Designing a minibinder against Brassicaceae Receptor-like protein 16

The target is Receptor-like protein 16, possibly a single domain of it: MKSINNLDISHNSFGGKLPRSFVEGCYSLSILKLSHNKLSGEVFPESTNFTRVSQLSMDNNQFTGTIGQGLRRLRSLYMLDVSYNNLTGVIPSWLGINQFLGALQLSNNMLEGEIPTSLFNIFSLRLLDLSANRLSGGLPRELSFRTPVVLYLQDNNLSGPIPDTLLSVDLYTVIVLSH

The starting binder: MSKKKKVIKEPPEDFEPKNEESKVLLEAYKEMEEDLKEKYPDITDEEIKEFKKDFFSIILRKSLGPDYDYEDEEQ

A model of the two together, with the target as the first chain:
Amino acid sequence: MKSINNLDISHNSFGGKLPRSFVEGCYSLSILKLSHNKLSGEVFPESTNFTRVSQLSMDNNQFTGTIGQGLRRLRSLYMLDVSYNNLTGVIPSWLGINQFLGALQLSNNMLEGEIPTSLFNIFSLRLLDLSANRLSGGLPRELSFRTPVVLYLQDNNLSGPIPDTLLSVDLYTVIVLSH
Amino acid sequence: MSKKKKVIKEPPEDFEPKNEESKVLLEAYKEMEEDLKEKYPDITDEEIKEFKKDFFSIILRKSLGPDYDYEDEEQ
């Protein structure tokens, strides 16, 4: 059977919530780009069935609510971008269970709470952008990234000391911090 | 003309890292292709190009600021 593997509807004016039939029925997608629309509602409801999606871009929309549990079903995910939305709540610690996640972009939302330590231990991580949120607390004393990795943590409410491991990473790391 | 998030193609052949940050970007970009081929054995060149294009444009915009060099995509 031939099915849609790559769907790019980005840079349009689609509004409203993603249809249930779409989130439940488009199980063959590998690359899904919804960037720059007027989509709304909560992301990743429990019924989400994007199990084969490896690249998911939902940035620059009007999504709200917390990051939903349906995201756990996206076991093939390598690249996730939900930046520039109205997301709230905490970053789920179970995101770090996906050791093959290579890029995670959550910037420019209203996410709060502390950064889960597990995000700093993702084996395949190449890019982590948490900038421009309401994240608080400190960084963990030990960061065990595989390098090279690019980190954006600026424009949050982070505090505490900068861990020595950031200074002793002997591979290339780009880290942007600001208050 | 409106300001939009632009998709930047792969780094030019003559892209030279100008500092340590640029070297990190280039290495991460190279590692992504290897990750994708390992995790997705049947991945097509077209799909790899999509991942790398988005990754590169985001990193360039975030790391190098307004001075980064990019090319317009087809309008």
């Amino acid at each position: 059977m031939k099915s849609i593997n790559n769907l790019d509807i980005s840079h349009n004016s689609f509004g409203g919530k993603l249809p249930r039939s779409f989130v439940e029925g488009c199980y063959s997608l590998s690359i899904l780009k919804l960037s720059h629309n007027k989509l709304s509602g909560e992301v990743f409801p429990e019924s989400t069935n994007f199990t084969r999606v490896s690249q998911l871009s939902m940035d620059n929309n009007q999504f709200t609510g917390t990051i939903g549990q349906g995201l756990r079903r996206l076991r093939s995910l390598y690249m996730l971008d939900v930046s520039y939305n109205n997301l709230t709540g905490v970053i789920p610690s179970w995101l770090g269970i996906n050791q093959f996640l290579g890029a995670l972009q959550l910037s420019n939302n209203m996410l709060e709470g502390e950064i889960p330590t597990s995000l700093f231990n993702i084996f395949s991580l190449r890019l982590l952008d948490l900038s421009a949120n309401r994240l608080s607390g400190g960084l963990p004393r030990e960061l065990s990234f595989r390098t090279p990795v690019v980190l954006y943590l600026q424009d949050n409410n982070l505090s505490g000391p900068i861990p020595d491991t950031l200074l002793s990473v002997d591979l290339y790391t780009v880290i942007v911090l600001s208050h | 003309m409106s300001k939009k998030k632009k998709v930047i193609k792969e780094p030019p052949e003559d892209f030279e890292p100008k500092n340590e940050e640029s070297k990190v970007l280039l290495e991460a970009y190279k590692e992504m292709e290897e990750d994708l081929k390992e995790k997705y054995p049947d991945i097509t060149d077209e799909e790899i190009k999509e991942f790398k294009k988005d990754f590169f444009s985001i990193i360039l915009r975030k790391s190098l600021g307004p001075d980064y060099d990019y090319e317009d995509e087809e309008q």

All structures and binding effects described here come from computational prediction, and none from measurement.

1. Q: What happens when the binder's Lys39, in helix 1, changes to Asn? A: The substitution is predicted to be advantageous. Asn39 stays against the target's Phe100 but gives up the lysine's contact with Ser76 and hydrogen bond to the Leu77 backbone. The benefit may arise further along the helix, where binder Glu21 gains target Val150 and Val176, and binder Leu25 gains target Leu127. This variant becomes the template, the design on which further substitutions are made.

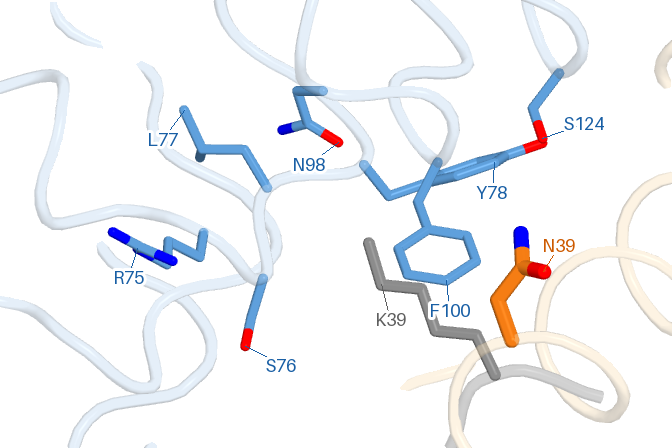
Lys39 to Asn, with the old side chain gray, the new one orange, and target residues including Ser76, Leu77 and Phe100 blue. Throughout, dashed lines are the polar contacts of just the one model drawn; the description keeps to bonds found in a majority of the models.

2. Q: How does the binder fare with Glu31 to Asn and Leu36 to Ile, both in helix 1? A: The pair is computed to be unfavorable, so the template stays. Shorter and uncharged, Asn31 loses the salt bridge to target Arg126 and finds no lasting partner, while Ile36 meets target Tyr78 as leucine does. Position 31 is the likelier cause, though neither substitution is tested alone.

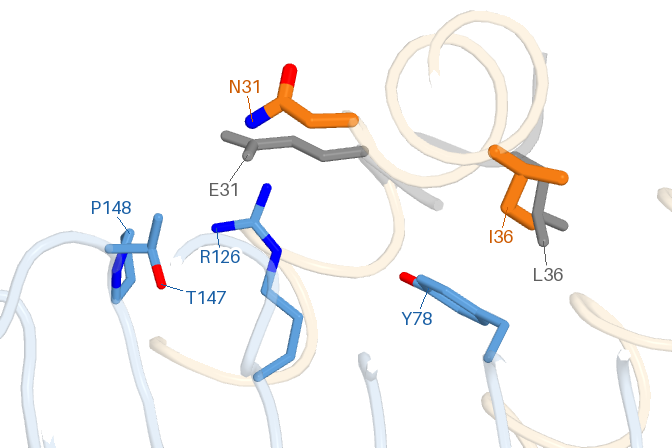
Glu31 to Asn and Leu36 to Ile, with target Tyr78, Arg126 and Pro148.

3. Q: What comes of Asp54 to Glu in helix 2, together with Pro66 to Glu in a loop? A: The calculation favors this variant, and it becomes the template. Glu54 keeps the salt bridge to target Lys33 and trades a hydrogen bond to Gln55 for packing against Gln55 and Met79, plausibly through its extra methylene. Glu66 reaches target Tyr84, where proline has no stable contact. Binder Phe55 also gains target Met79, although some contacts elsewhere lapse, including the salt bridge from binder Glu31 to target Arg126.

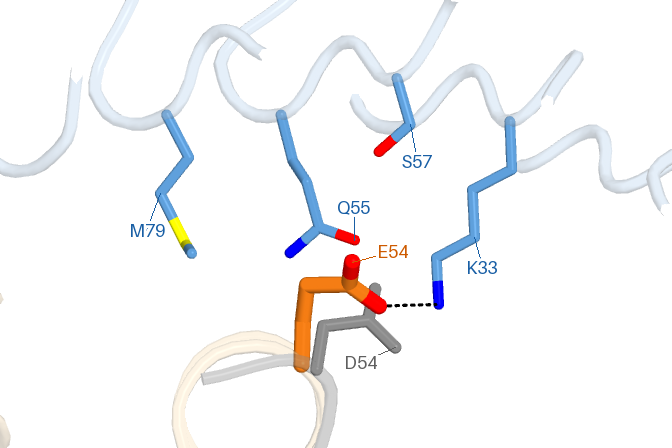
Asp54 to Glu, beside target Lys33, Gln55 and Met79.

4. Q: What is the effect of Met32 to Ile in helix 1 and Tyr40 to Phe in the following loop? A: Together they are predicted to be tolerated, with no clear gain, and neither is kept. Ile32 only grazes target Tyr78 and Arg126, whereas methionine rests against Tyr78. Lacking a hydroxyl, Phe40 loses the hydrogen bonds to the target backbone at Ser76 and Tyr78. Its ring still lies against Tyr78, which may be enough here.

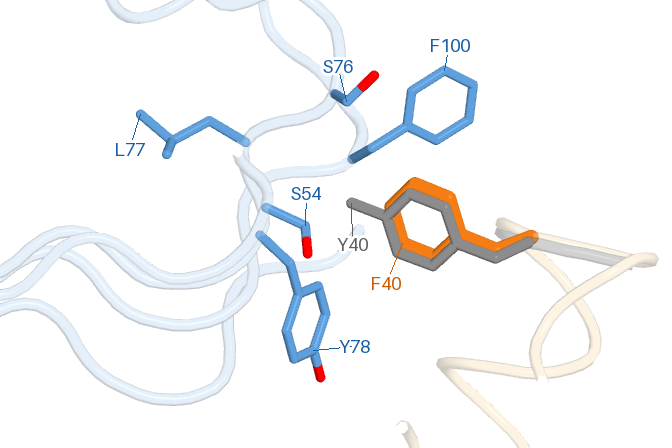
Tyr40 to Phe, near target Ser54, Ser76 and Tyr78.

5. Q: What about the helix 1 neighbors, Glu27 to Asp and Ala28 to Gln? A: This pair is predicted to be very damaging and is dropped. Asp27 no longer reaches target Pro148. Gln28 adds hydrogen bonds to the target backbone at Arg126 and Pro148, but binder Val24 loses Pro148, and binder Asp35 and Glu38 lose their salt bridges to target Arg146. A long side chain in alanine's place may keep the helix from sitting close.

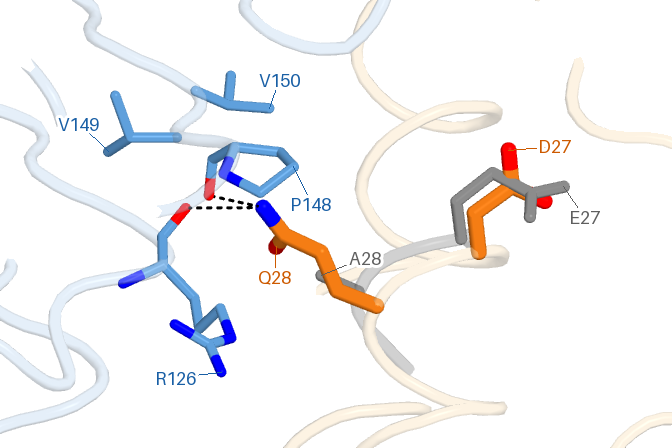
Glu27 to Asp and Ala28 to Gln, with target Arg126 and Pro148.

6. Q: How do Glu31 to Asn in helix 1 and Phe51 to Trp in helix 2 perform? A: They are strongly disfavored by the calculation, and the template stands. Asn31 leaves target Arg126 and merely brushes Pro148. Trp51 gains a hydrogen bond to target Ser54 but loses Met79, suggesting that the larger ring fits differently. The salt bridge from binder Glu38 to target Arg146 also goes. Either substitution could contribute to the decline.

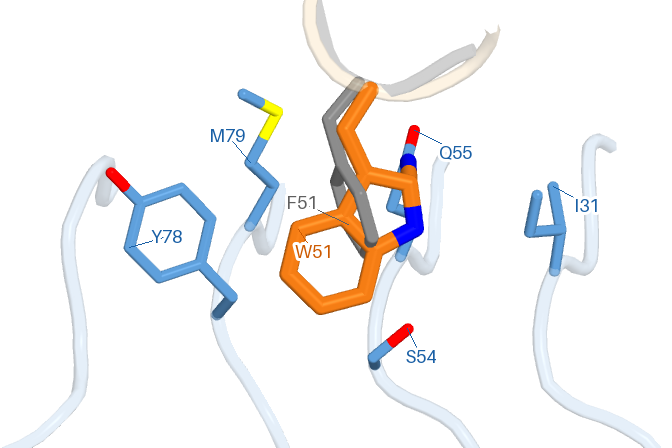
Phe51 to Trp, among target Ser54, Gln55, Tyr78 and Met79.

7. Q: What follows from Phe51 to Tyr in helix 2, with the loop reversion Glu66 to Pro? A: The result is computed to be unfavorable and is not carried forward. Like tryptophan, Tyr51 hydrogen bonds to target Ser54 and loses Met79. Pro66 gives up target Tyr84, and binder Tyr40 exchanges its Ser76 hydrogen bond and Tyr78 packing for contact with target Phe100. These losses apparently outweigh a restored salt bridge between binder Glu31 and target Arg126.

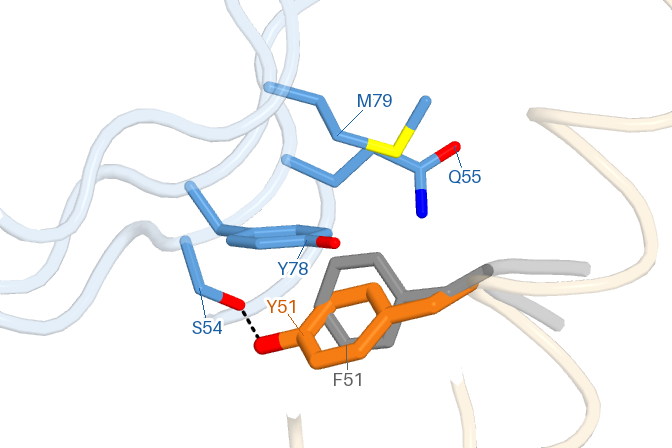
Phe51 to Tyr, with target Ser54, Gln55, Tyr78 and Met79.

8. Q: Where do Ala28 to Thr in helix 1 and Glu50 to Asp in helix 2 lead? A: The calculation disfavors them, leaving the template unchanged. Asp50 keeps target Ile31 and adds a hydrogen bond to Asn6 and a salt bridge to Lys33. However, binder Thr28 and Glu27 both lose target Pro148, and binder Glu38 loses target Arg146. As with glutamine, extra bulk at position 28 may unsettle helix 1.

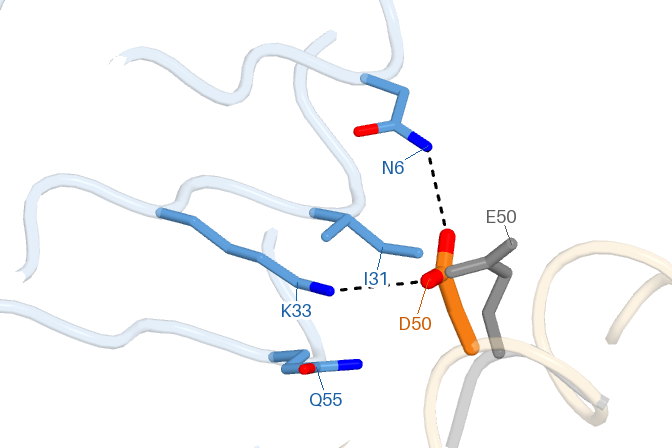
Glu50 to Asp, near target Asn6, Ile31 and Lys33.

9. Q: What results from Glu21 to Asp in helix 1 and Ile58 to Leu in helix 2? A: The variant is computed to be highly unfavorable and is set aside. Asp21 hydrogen bonds to target Tyr152 but loses Val174 and Val176, which the longer glutamate reaches. Leu58 retains target Leu127 but not Gln105. The whole binder shifts, shedding contacts with target Pro148, Arg146 and Met79, so side-chain length and branching seem to matter even when the chemistry is conserved.

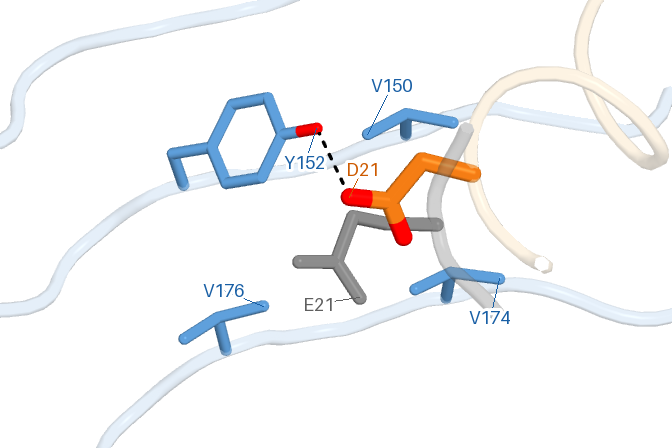
Glu21 to Asp, with target Val150, Tyr152, Val174 and Val176.

10. Q: How does helix 1 take Leu25 to Phe and Glu38 to Ser? A: The combination is predicted to be severely damaging, so the template remains. Phe25 touches the same target residues as leucine, Leu127, Val150 and Tyr152, but may crowd binder Glu21, which loses Val150. Neutral Ser38 cannot keep the salt bridge to target Arg146, and binder Glu66 parts from target Tyr84. The effects of bulk and charge cannot be separated here.

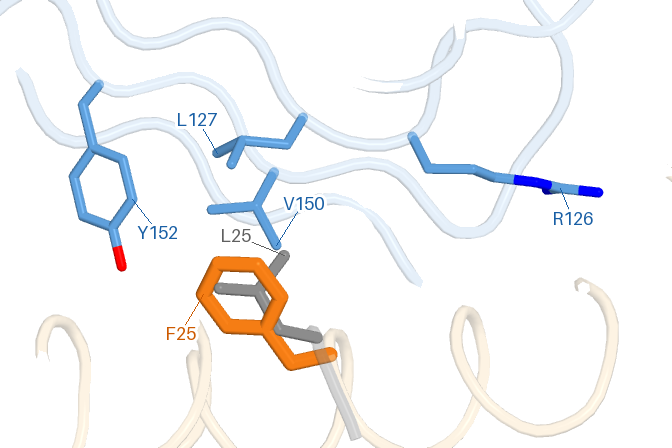
Leu25 to Phe, beside target Leu127, Val150 and Tyr152.

11. Q: What happens with the helix 1 reversion Asn39 to Lys, plus Phe51 to His in helix 2? A: This variant is computed to be favorable and becomes the template. Lys39 preserves the asparagine's packing and backbone hydrogen bond with target Phe100. His51 exchanges target Gln55 and Tyr78 for Ile31, and hydrogen bonds to Ser54 while retaining Met79. Tryptophan and tyrosine both lose Met79, so the compact polar ring may fit better, although its effect is not isolated.

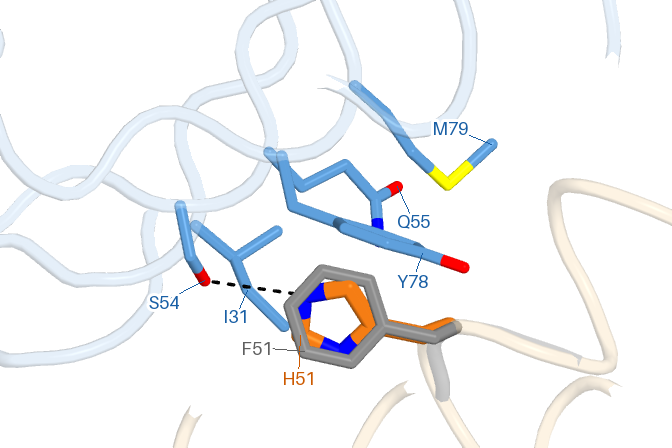
Phe51 to His, among target Ile31, Ser54 and Met79.

12. Q: What does Met32 to Ile in helix 1 do alone? A: It is predicted to be tolerated, with essentially no change, and the template keeps methionine. Both hydrophobic side chains lie against target Tyr78. Binder Asp35 gains a hydrogen bond and packing with that tyrosine, while binder Glu54 comes near the like-charged target Asp81, perhaps canceling the benefit.

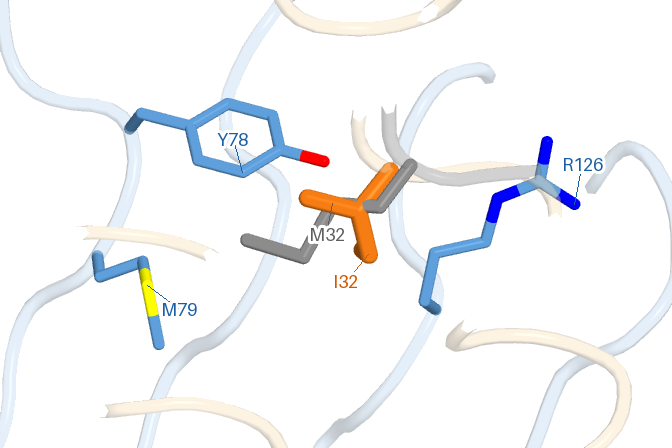
Met32 to Ile, with target Tyr78, Met79 and Arg126.

13. Q: What about Leu25 to Asp in helix 1 and Lys62 to Trp in helix 2? A: The calculation strongly disfavors the pair, and it is discarded. The binder cannot be placed reliably, so only the old contacts offer clues. Aspartate would bring a charge to the largely nonpolar target patch of Leu127, Val150 and Tyr152, and tryptophan would remove the salt bridge to target Asp129.

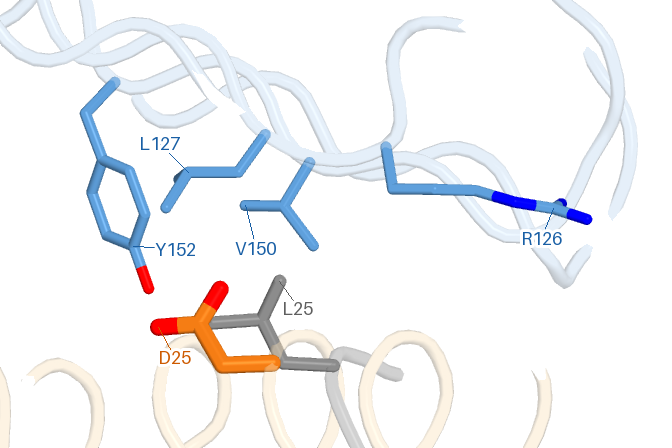
Leu25 to Asp, overlaid on the template's pose, near target Leu127, Val150 and Tyr152.

14. Q: How does Glu10 to Lys in a loop combine with Met32 to Ile in helix 1? A: The outcome is computed to be neutral, and neither is adopted. Position 10 has no persistent target contact with either charge. Ile32 only skims target Tyr78 and Arg126. Binder Glu27 and Phe55 pick up target Tyr172 and Arg126, respectively, without evident benefit.

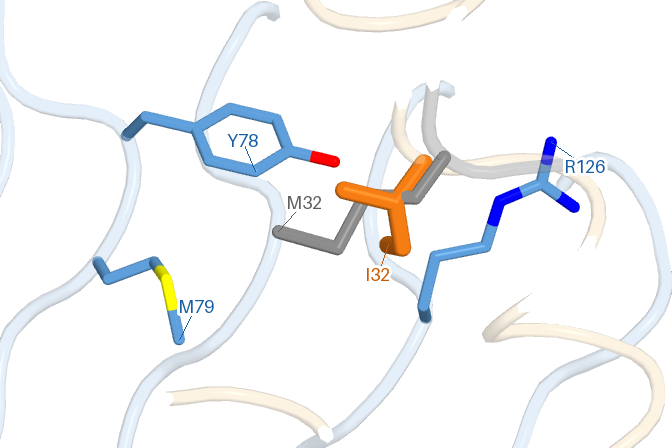
Met32 to Ile, beside target Tyr78, Met79 and Arg126.

15. Q: What comes of Asp35 to Thr in helix 1 and His51 to Leu in helix 2? A: They are predicted to be highly damaging, and the template is retained. No dependable bound arrangement emerges, so the explanation is inferred. Threonine lacks the charge that pairs Asp35 with target Arg126 and Arg146, and leucine's side chain cannot supply the hydrogen bond to target Ser54.

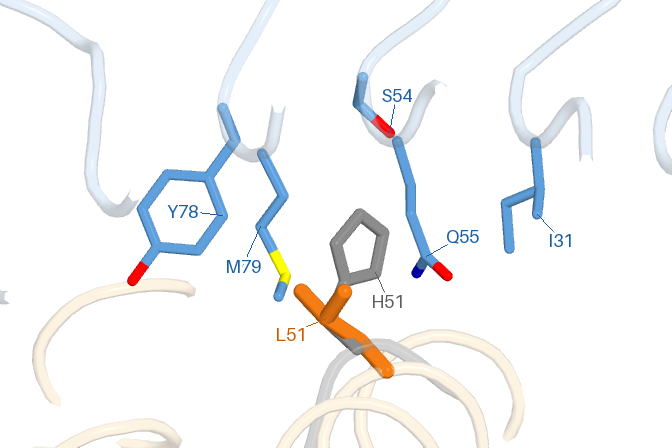
His51 to Leu, overlaid on the template's pose, near target Ile31, Ser54 and Met79.

The best design overall is variant 11: MSKKKKVIKEPPEDFEPKNEESKVLLEAYKEMEEDLKEKYPDITDEEIKEHKKEFFSIILRKSLGEDYDYEDEEQ

It carries Phe51 to His, Asp54 to Glu and Pro66 to Glu, with position 39 back at lysine. The calculation strongly favors it over the start and models its interface with confidence.

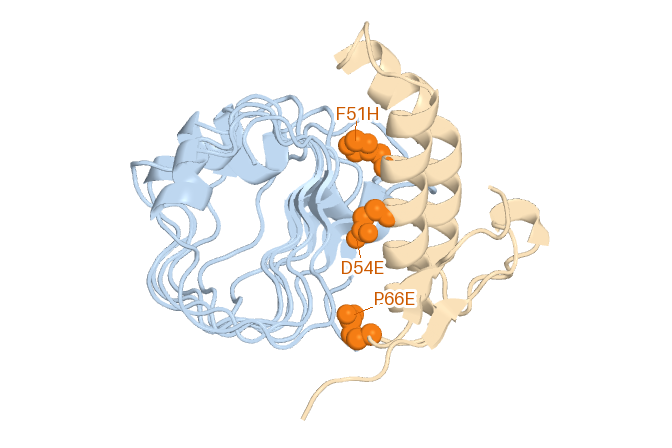
The final complex, with the target pale blue, the binder pale orange and the side chains that differ from the start as orange spheres.

Against this target, the predictions favor a binder whose helix 1 combines close packing with acidic side chains. Binder Glu21, Val24 and Leu25 cover the nonpolar surface around target Val150, while Glu27 and a small Ala28 meet target Pro148. Binder Glu31, Asp35 and Glu38 face the target's Arg126 and Arg146. Hydrophobic or aromatic side chains at binder positions 32, 36 and 40 surround target Tyr78, with some latitude at 32 and 40.

On helix 2, the favored design has a compact polar ring at 51 that reaches both target Ser54 and Met79, glutamate at 54 for target Lys33, hydrophobic Phe55 and Ile58 for target Met79 and Leu127, and lysine at 62 for target Asp129. Beyond the helix, Glu66 adds target Tyr84.

The predictions argue against enlarging binder position 28, placing a bigger ring at 51, making 25 bulky or charged, shortening 21, or removing the charges at 31, 35, 38 and 62. These cautions all come from paired substitutions, so each is tentative. New hydrogen bonds repeatedly fail to rescue variants that lose existing packing and salt bridges.